Mutations in a minibinder designed against CsgC

The starting design was a 70-residue minibinder modelled with its first strand and first helix against the curli assembly protein CsgC from Ancylomarina.

Target sequence: MIFRLLILFQFISVLGGDSAPKQDKIKAWIEIEGELSLLSVRAKIENASQENVFLNYELEMHSHSRIKNKKTLQKGKLLALKGTIIALSEYRMNARSTEELCVRIKVLKDNKIVALDSVVFHAAK

Starting binder sequence: DEERKKLIKIAKELYEGYKKMGFDEPLSIEIELKDGNIIPAYIPKNLKAFKLKFKSGKEVELTEEELKNL

Predicted complex (target, then binder):
């Protein structure tokens, strides 16, 4: 019930070129909600395996507007309890002047990529 | 009660896992359980105390000593 997304921006599907391992009990994805004036961006990581796992994550956000470009990279470690979904901190932004927003989550286990997601948003005007 | 006992078990699992991992940065997350319950969790620097929040909004803060004795 939290997936109400207003239809105010164009969405371009991008196929990730990297192949995750077949034993992918770890999943990651980006959720973007709200209106352009107040977007909520949140990365989520699911551990559907039978064991608690230690993970590293990299959350990259790149926004481009006519006035400025901003890039952030957040790295960290977390424990993903078995059978749970972990939501990282919510990032709120005003994207009305944003021409392009890229959000990427990369999840690693033992320095090996086990989950990826990438979302590219282009403002119509 | 049962909800408190469940939260304490989760807090103990988090404490033991983060202690083993050598975690030293504070982390605010939300944990969604299989039953759909969402538990906001704050993992503090140095693992001195854990904060878990009930769905009702009631907070539980457990110290390292309390977690070791559970």
């Amino acid at each position: 019930m939290i997936f109400r997304l207003l239809i105010l921006f164009q969405f371009i599907s991008v196929l990730g070129g990297d192949s995750a391992p077949k034993q992918d009990k770890i999943k990651a994805w980006i959720e973007i909600e709200g209106e352009l004036s107040l977007l909520s961006v949140r990365a989520k990581i699911e551990n559907a395996s039978q064991e608690n796992v230690f993970l590293n994550y990299e959350l990259e956000m790149h926004s481009h507007s006519r006035i400025k470009n901003k890039k952030t990279l957040q790295k960290g470690k977390l424990l993903a309890l078995k059978g749970t979904i972990i939501a990282l901190s919510e990032y709120r932004m005003n994207a009305r002047s944003t021409e392009e927003l890229c959000v990427r989550i990369k999840v690693l286990k033992d320095n090996k990529i086990v989950a990826l997601d990438s979302v590219v948003f282009h403002a119509a005007k | 009660d049962e909800e408190r006992k469940k939260l304490i078990k989760i807090a103990k699992e988090l404490y033991e896992g983060y202690k083993k991992m050598g975690f030293d940065e504070p982390l605010s997350i939300e944990i969604e359980l299989k039953d759909g319950n969402i538990i906001p969790a704050y993992i503090p620097k140095n693992l001195k105390a854990f904060k878990l929040k009930f769905k009702s909004g009631k907070e539980v803060e457990l110290t390292e000593e309390e977690l070791k004795n559970l």

The binder's strand paired with a target strand through backbone hydrogen bonds, E30 with target A87 and E32 with target I85, while S28 made a backbone hydrogen bond to target S89. Binder E30 also formed a salt bridge with target R42, and I29, I31, E32 and the loop residue K34 lay against the target stretch from G83 to I86. From the helix, L14, Y18, K20 and M21 covered a largely hydrophobic target patch made of F54, K77, L78, L79 and L81.

All structures and outcomes described here came from computational prediction, not from experiment. Each design was made from, and compared with, the best one so far, called the reference.

1. The first design changed I to R at position 29 and E to V at position 30, strand residues that had met target I86 and R42, respectively. It ranked far worse than the starting design. No reliable binding pose emerged. A charge on a hydrophobic surface and a lost salt bridge were both plausible causes, which this pair could not separate.

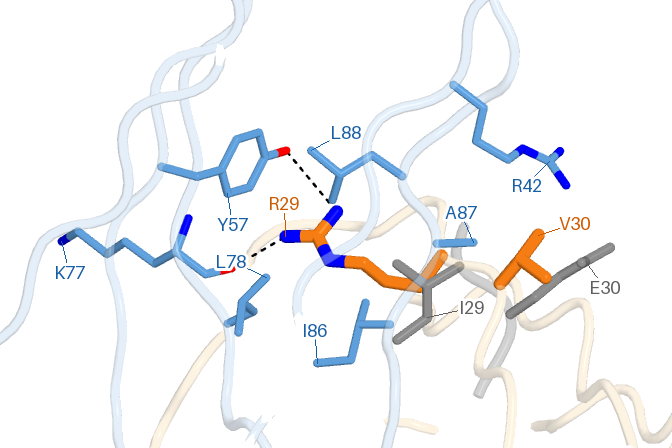
Binder mutations I29R and E30V with target residues including R42, I86 and A87; old side chains are gray, new ones orange and target residues blue. These views use one predicted model apiece and draw its polar contacts as dashes; the description keeps to bonds found in a majority of the models.

2. G to A at position 17, where the helix grazed target F54 and L79, was combined with I to F at position 29, which had rested on target I86. Computed binding went down sharply, and the binder could not be placed with confidence. Both mutations added bulk, so crowding at either site may have been responsible.

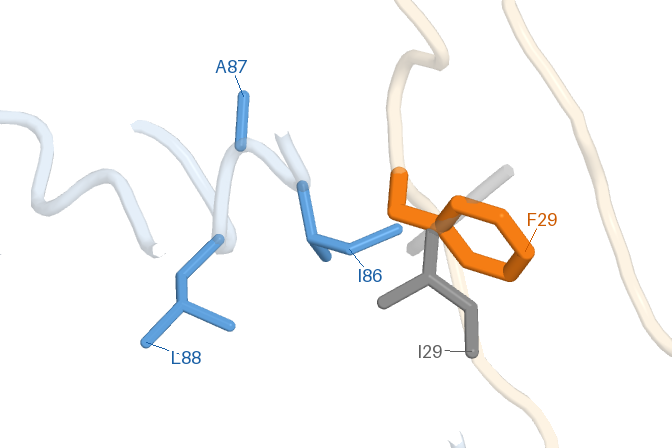
Binder mutation I29F beside target I86, A87 and L88.

3. E to D at position 16, in the first helix, and A to M at position 49, in a loop, replaced residues with no lasting target contact. Together they were predicted to be beneficial, and this design became the reference. Neither new residue engaged the target steadily, so the contacts did not explain the gain.

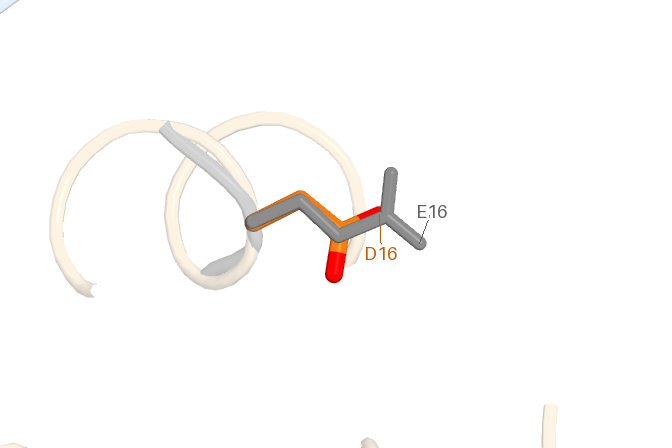
Binder mutation E16D, with no target residue near enough to be drawn.

4. L to V at position 33 altered a strand residue that only brushed target G83 and T84. The modelled interface deteriorated greatly. The valine kept a marginal contact with T84, and binder I31 came away from target I86. These small shifts hardly accounted for so large an effect; the leucine may have helped to seat the strand within the binder's own fold.

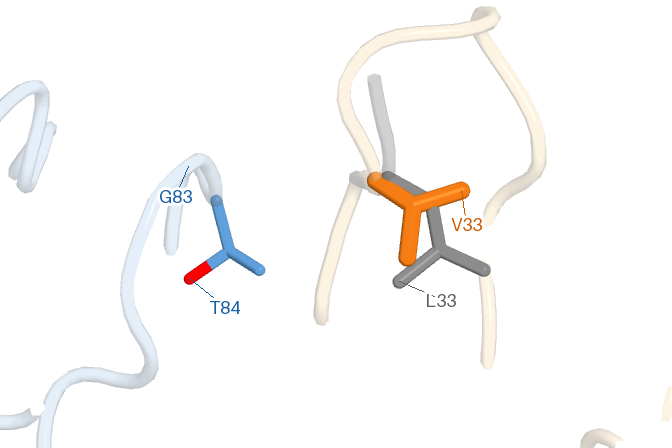
Binder mutation L33V near target G83 and T84.

5. The mutation E to P at position 32 replaced a residue that both lay against target I85 and paired with its backbone. The result was expected to be a much weaker binder. Proline still touched I85, but the hydrogen bond was gone, as were the contacts of binder L14, I31 and K34 with target L81, I86 and G83, respectively. Having no amide hydrogen and a constrained backbone, proline probably disrupted the strand pairing.

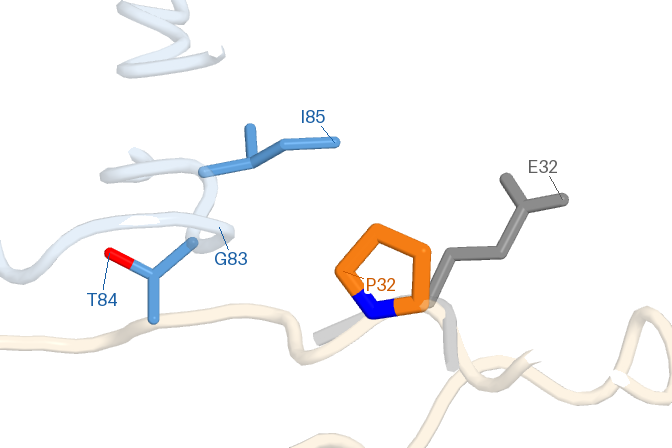
Binder mutation E32P by target G83, T84 and I85, with the old binder laid onto the new pose.

6. L to I at position 27 concerned a strand residue in faint contact with target Y57, K77 and L78. This design ranked worse than the reference. Isoleucine kept the same light contacts, and binder F23 even gained one with target K77, leaving no evident cause at the interface.

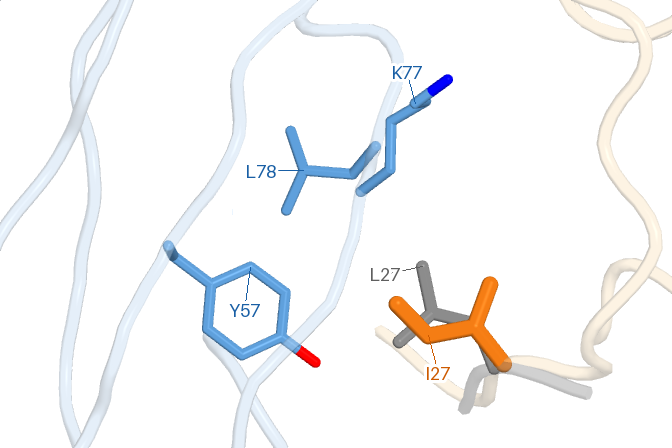
Binder mutation L27I with target Y57, K77 and L78.

7. I to N at position 10, a helix residue at the edge of target L81, accompanied E to R at position 30, the salt-bridge partner of target R42. The pair was predicted to be strongly deleterious and gave no trustworthy pose. Two facing arginines would be expected to repel, although the polar asparagine might also have unsettled the helix.

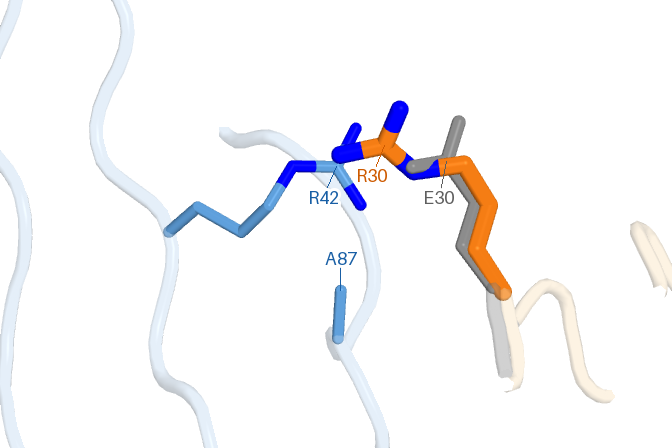
Binder mutation E30R beside target R42 and A87.

8. This design carried K to E at position 20, which had leaned on target F54, and S to F at position 28, which had a backbone hydrogen bond to target S89. Computed binding was essentially unchanged, and the reference was retained. Both contacts persisted, probably because glutamate, like lysine, offers methylene groups to an aromatic ring, and a backbone bond needs no particular side chain.

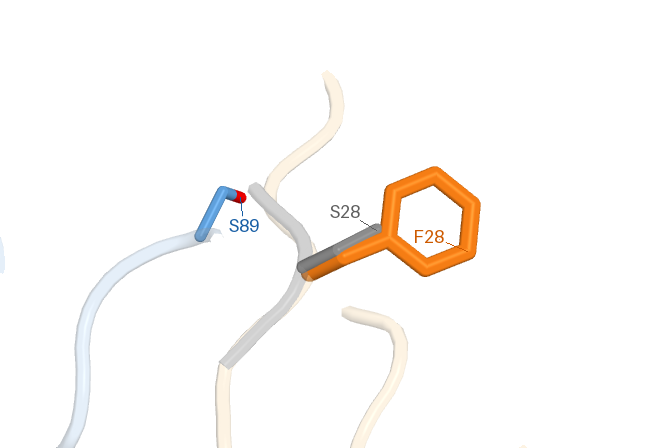
Binder mutation S28F next to target S89.

9. E to P at position 32 was joined by K to A at position 34; the original residues had paired with target I85 and rested against target G83, respectively. The design ranked far worse, and its placement on the target was uncertain. Proline alone had been very damaging in design 5, so the alanine's share could not be judged.

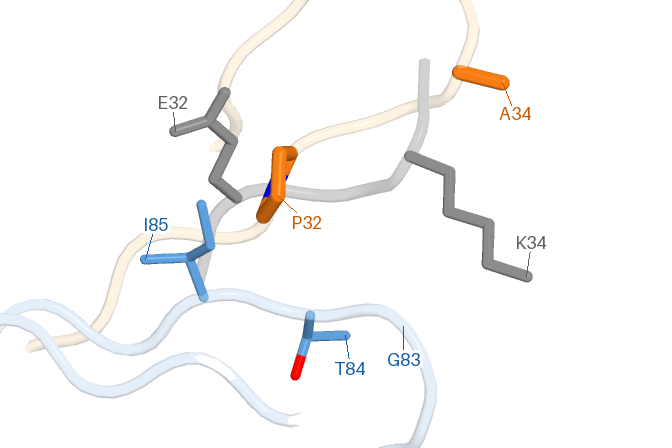
Binder mutations E32P and K34A with target G83, T84 and I85.

10. L to I at position 33 exchanged the leucine that skimmed target G83 and T84 for its isomer. Computed binding fell steeply, and no dependable pose remained. Since size and hydrophobicity were preserved, shape seemed to matter: isoleucine, like the valine of design 4, branches next to the backbone and may not fit the space that leucine filled.

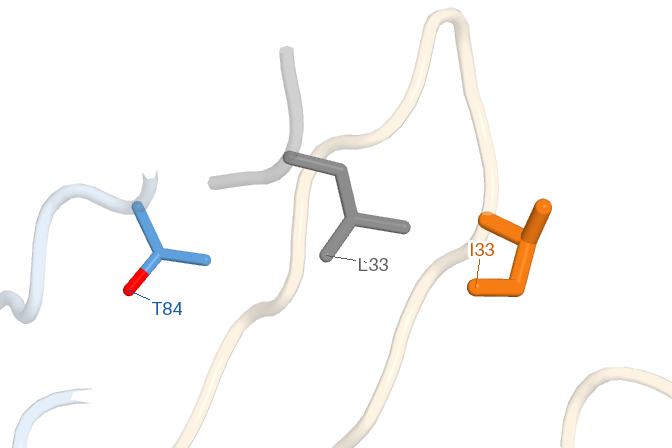
Binder mutation L33I near target T84, with the variant laid onto the earlier design's pose.

11. M to V at position 21 and I to T at position 31 were made together. The methionine had reached target F54, K77 and L78, and the isoleucine had covered target T84 and I86. A much weaker binder was predicted, without a well-defined complex. Hydrophobic packing was probably reduced on both helix and strand, though neither mutation was tested alone.

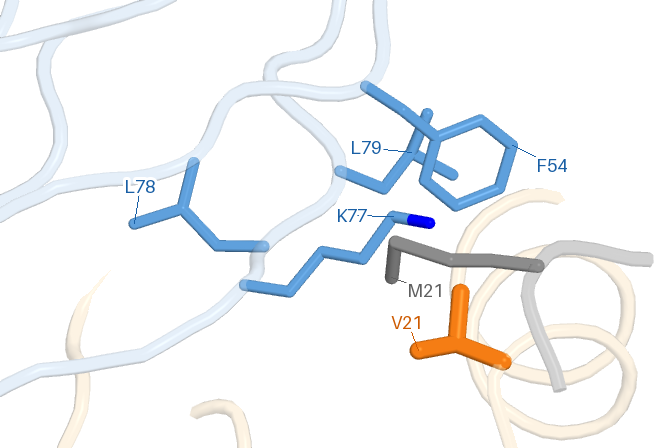
Binder mutation M21V among target F54, K77, L78 and L79.

12. E to D at position 32 and L to A at position 33 shortened the partner of target I85 and its neighbour, which lightly touched target G83 and T84. The combination was predicted to be highly deleterious. The model found no convincing pose. Aspartate is poorly suited to strands, and alanine would leave much of the leucine's space empty, so either could have contributed.

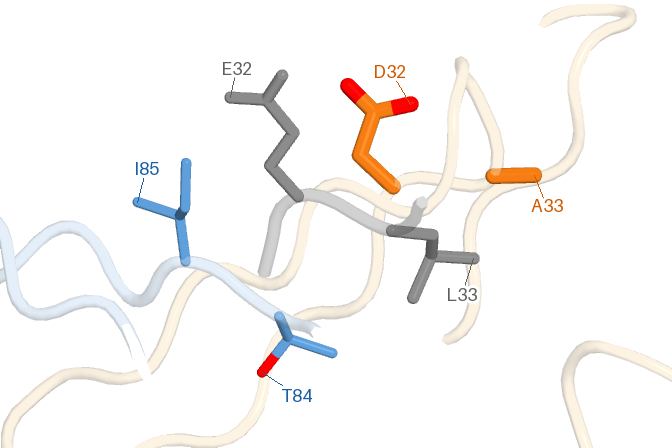
Binder mutations E32D and L33A by target T84 and I85, with the variant laid onto the earlier design's pose.

13. L to N at position 14, which had sat against target L81, was paired with E to V at position 30, opposite target R42. This design ranked far below the reference and could not be positioned reliably. Asparagine is a poor partner for leucine and valine cannot form a salt bridge, which suggested damage at both sites.

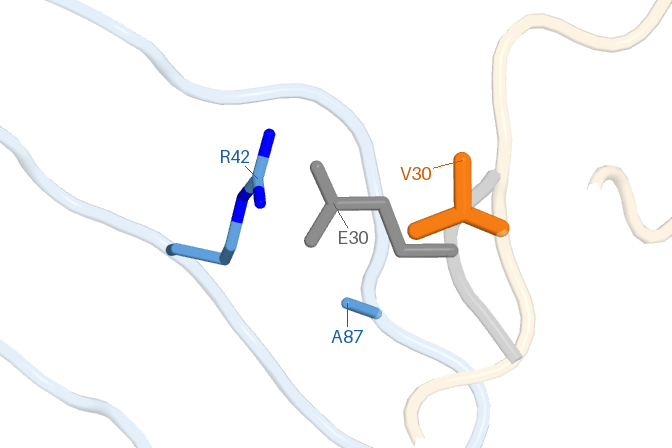
Binder mutation E30V with target R42 and A87.

14. E to W at position 30 changed only the residue that bridged to target R42 and paired with target A87. Computed binding went down. Tryptophan kept the backbone bond and lay against R42, while binder E32 gained a salt bridge with target K44. These contacts apparently did not make up for the original charge pair.

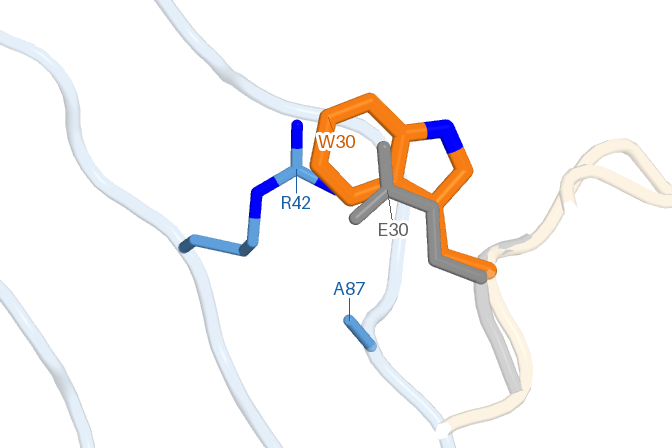
Binder mutation E30W with target R42 and A87.

15. L to G at position 47, in a loop, and F to A at position 54, in the binder's third strand, removed large side chains that had no persistent target contact. The modelled interface improved, and both mutations were carried into a new reference. Neither site gained a steady contact, but binder M21 acquired a backbone hydrogen bond to target K77. An indirect adjustment of the fold was possible, with no way to credit one mutation.

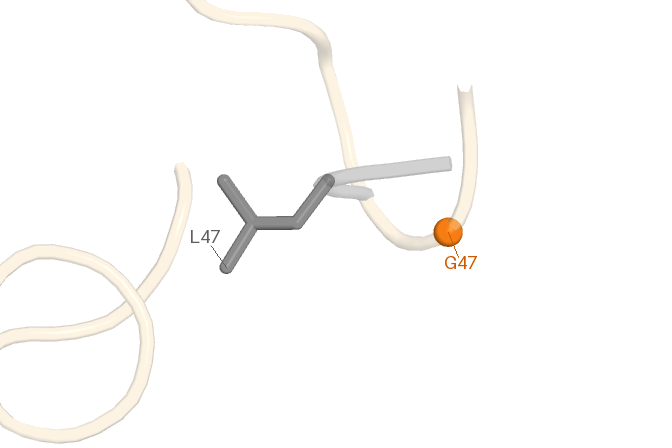
Binder mutation L47G, with the old binder laid onto the new pose and no target residue close enough to be drawn.

16. P to S at position 40 affected a second-strand residue that made no regular contact with the target. The design ranked better and became the reference. Serine likewise stayed out of the interface, and binder I31 lost its contact with target I86, so the contacts offered no explanation. Removing proline may have allowed a more regular strand.

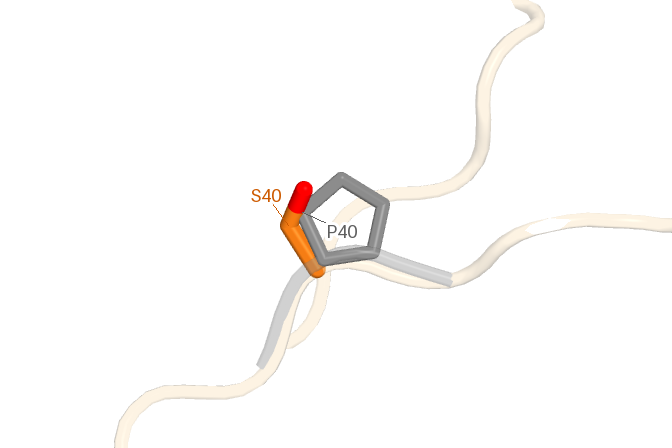
Binder mutation P40S, with no target residue within drawing range.

17. E to H at position 13 was combined with M to D at position 21. The glutamate had grazed target N52, L79 and L81, while the methionine lay across target F54, K77, L78 and L79. Computed binding dropped greatly. H13 brushed L79 and L81; D21 kept F54 and the backbone bond to K77 and formed a salt bridge with that lysine, but lost L78 and L79. Binder Y18 replaced K20 against target F54. The new charge pair probably could not compensate for lost hydrophobic packing, although the histidine may have contributed.

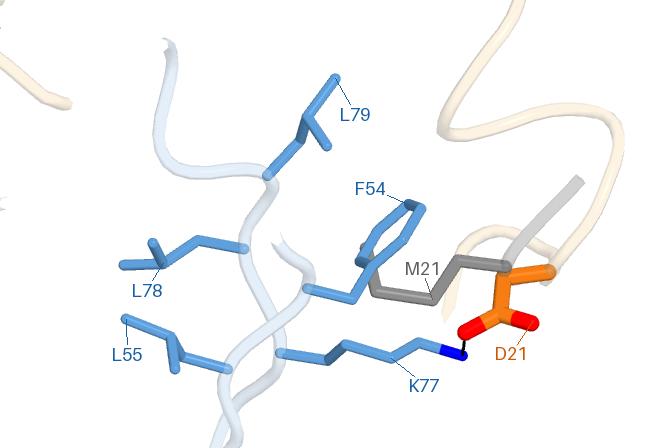
Binder mutation M21D among target F54, L55, K77, L78 and L79.

18. E to P at position 13 and L to I at position 14 changed adjacent helix residues, the first lightly touching target N52, L79 and L81 and the second resting on L81. The modelled interface deteriorated severely. I14 still met L81, whereas P13 only skimmed L79. Proline may have distorted the helix, though isoleucine also favors helices less than leucine does.

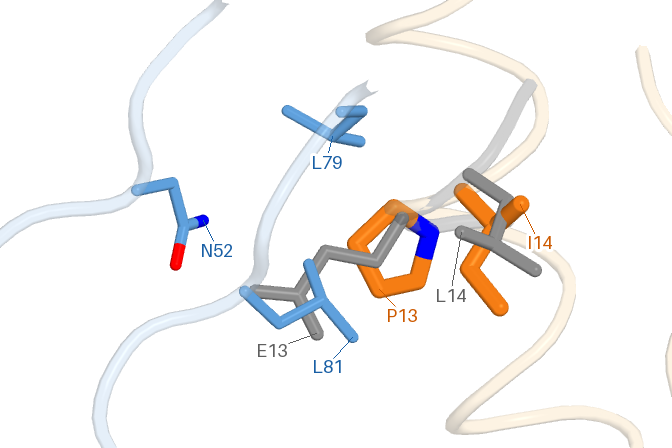
Binder mutations L14I and E13P near target N52, L79 and L81.

The best design overall was design 16, which ranked far better than the start and had a confidently predicted interface. It carried E to D at position 16, P to S at position 40, L to G at position 47, A to M at position 49 and F to A at position 54.

Final binder sequence: DEERKKLIKIAKELYDGYKKMGFDEPLSIEIELKDGNIISAYIPKNGKMFKLKAKSGKEVELTEEELKNL

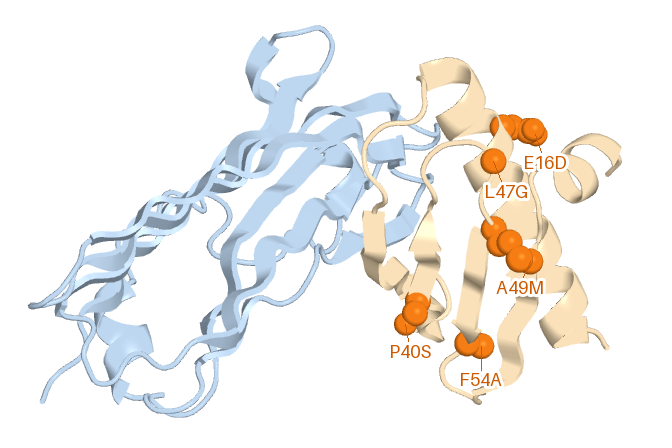
The final complex, with the target pale blue, the binder pale orange and the side chains that differ from the start as orange spheres.

Against this target, the predictions favored a binder strand with backbone bonds from positions 28, 30 and 32 to target S89, A87 and I85. Position 30 was best left as glutamate, facing target R42. The best design also kept isoleucine at position 29 against target I86 and L88, isoleucine at 31 against target T84, and lysine at 34 beside target G83. Leucine was strongly preferred at position 33 despite its slight contact.

On the helix, the favored designs kept hydrophobic side chains: L14 on target L81, Y18 on target L78 and L79 with a hydrogen bond to the L79 backbone, and the long, flexible M21 across target F54 and K77 to L79. The evidence for positions 14, 21, 29 and 31 came only from paired mutations, and Y18 was never varied. Positions 20 and 28 tolerated the one pair of replacements tried.

The predictions argued against proline in the pairing strand and probably the contact helix, polar residues at the hydrophobic contacts, loss of the acid at position 30, and beta-branched substitutes for leucine at positions 27 and 33. Every computed gain came from keeping the interface residues and changing positions that had no steady contact with the target.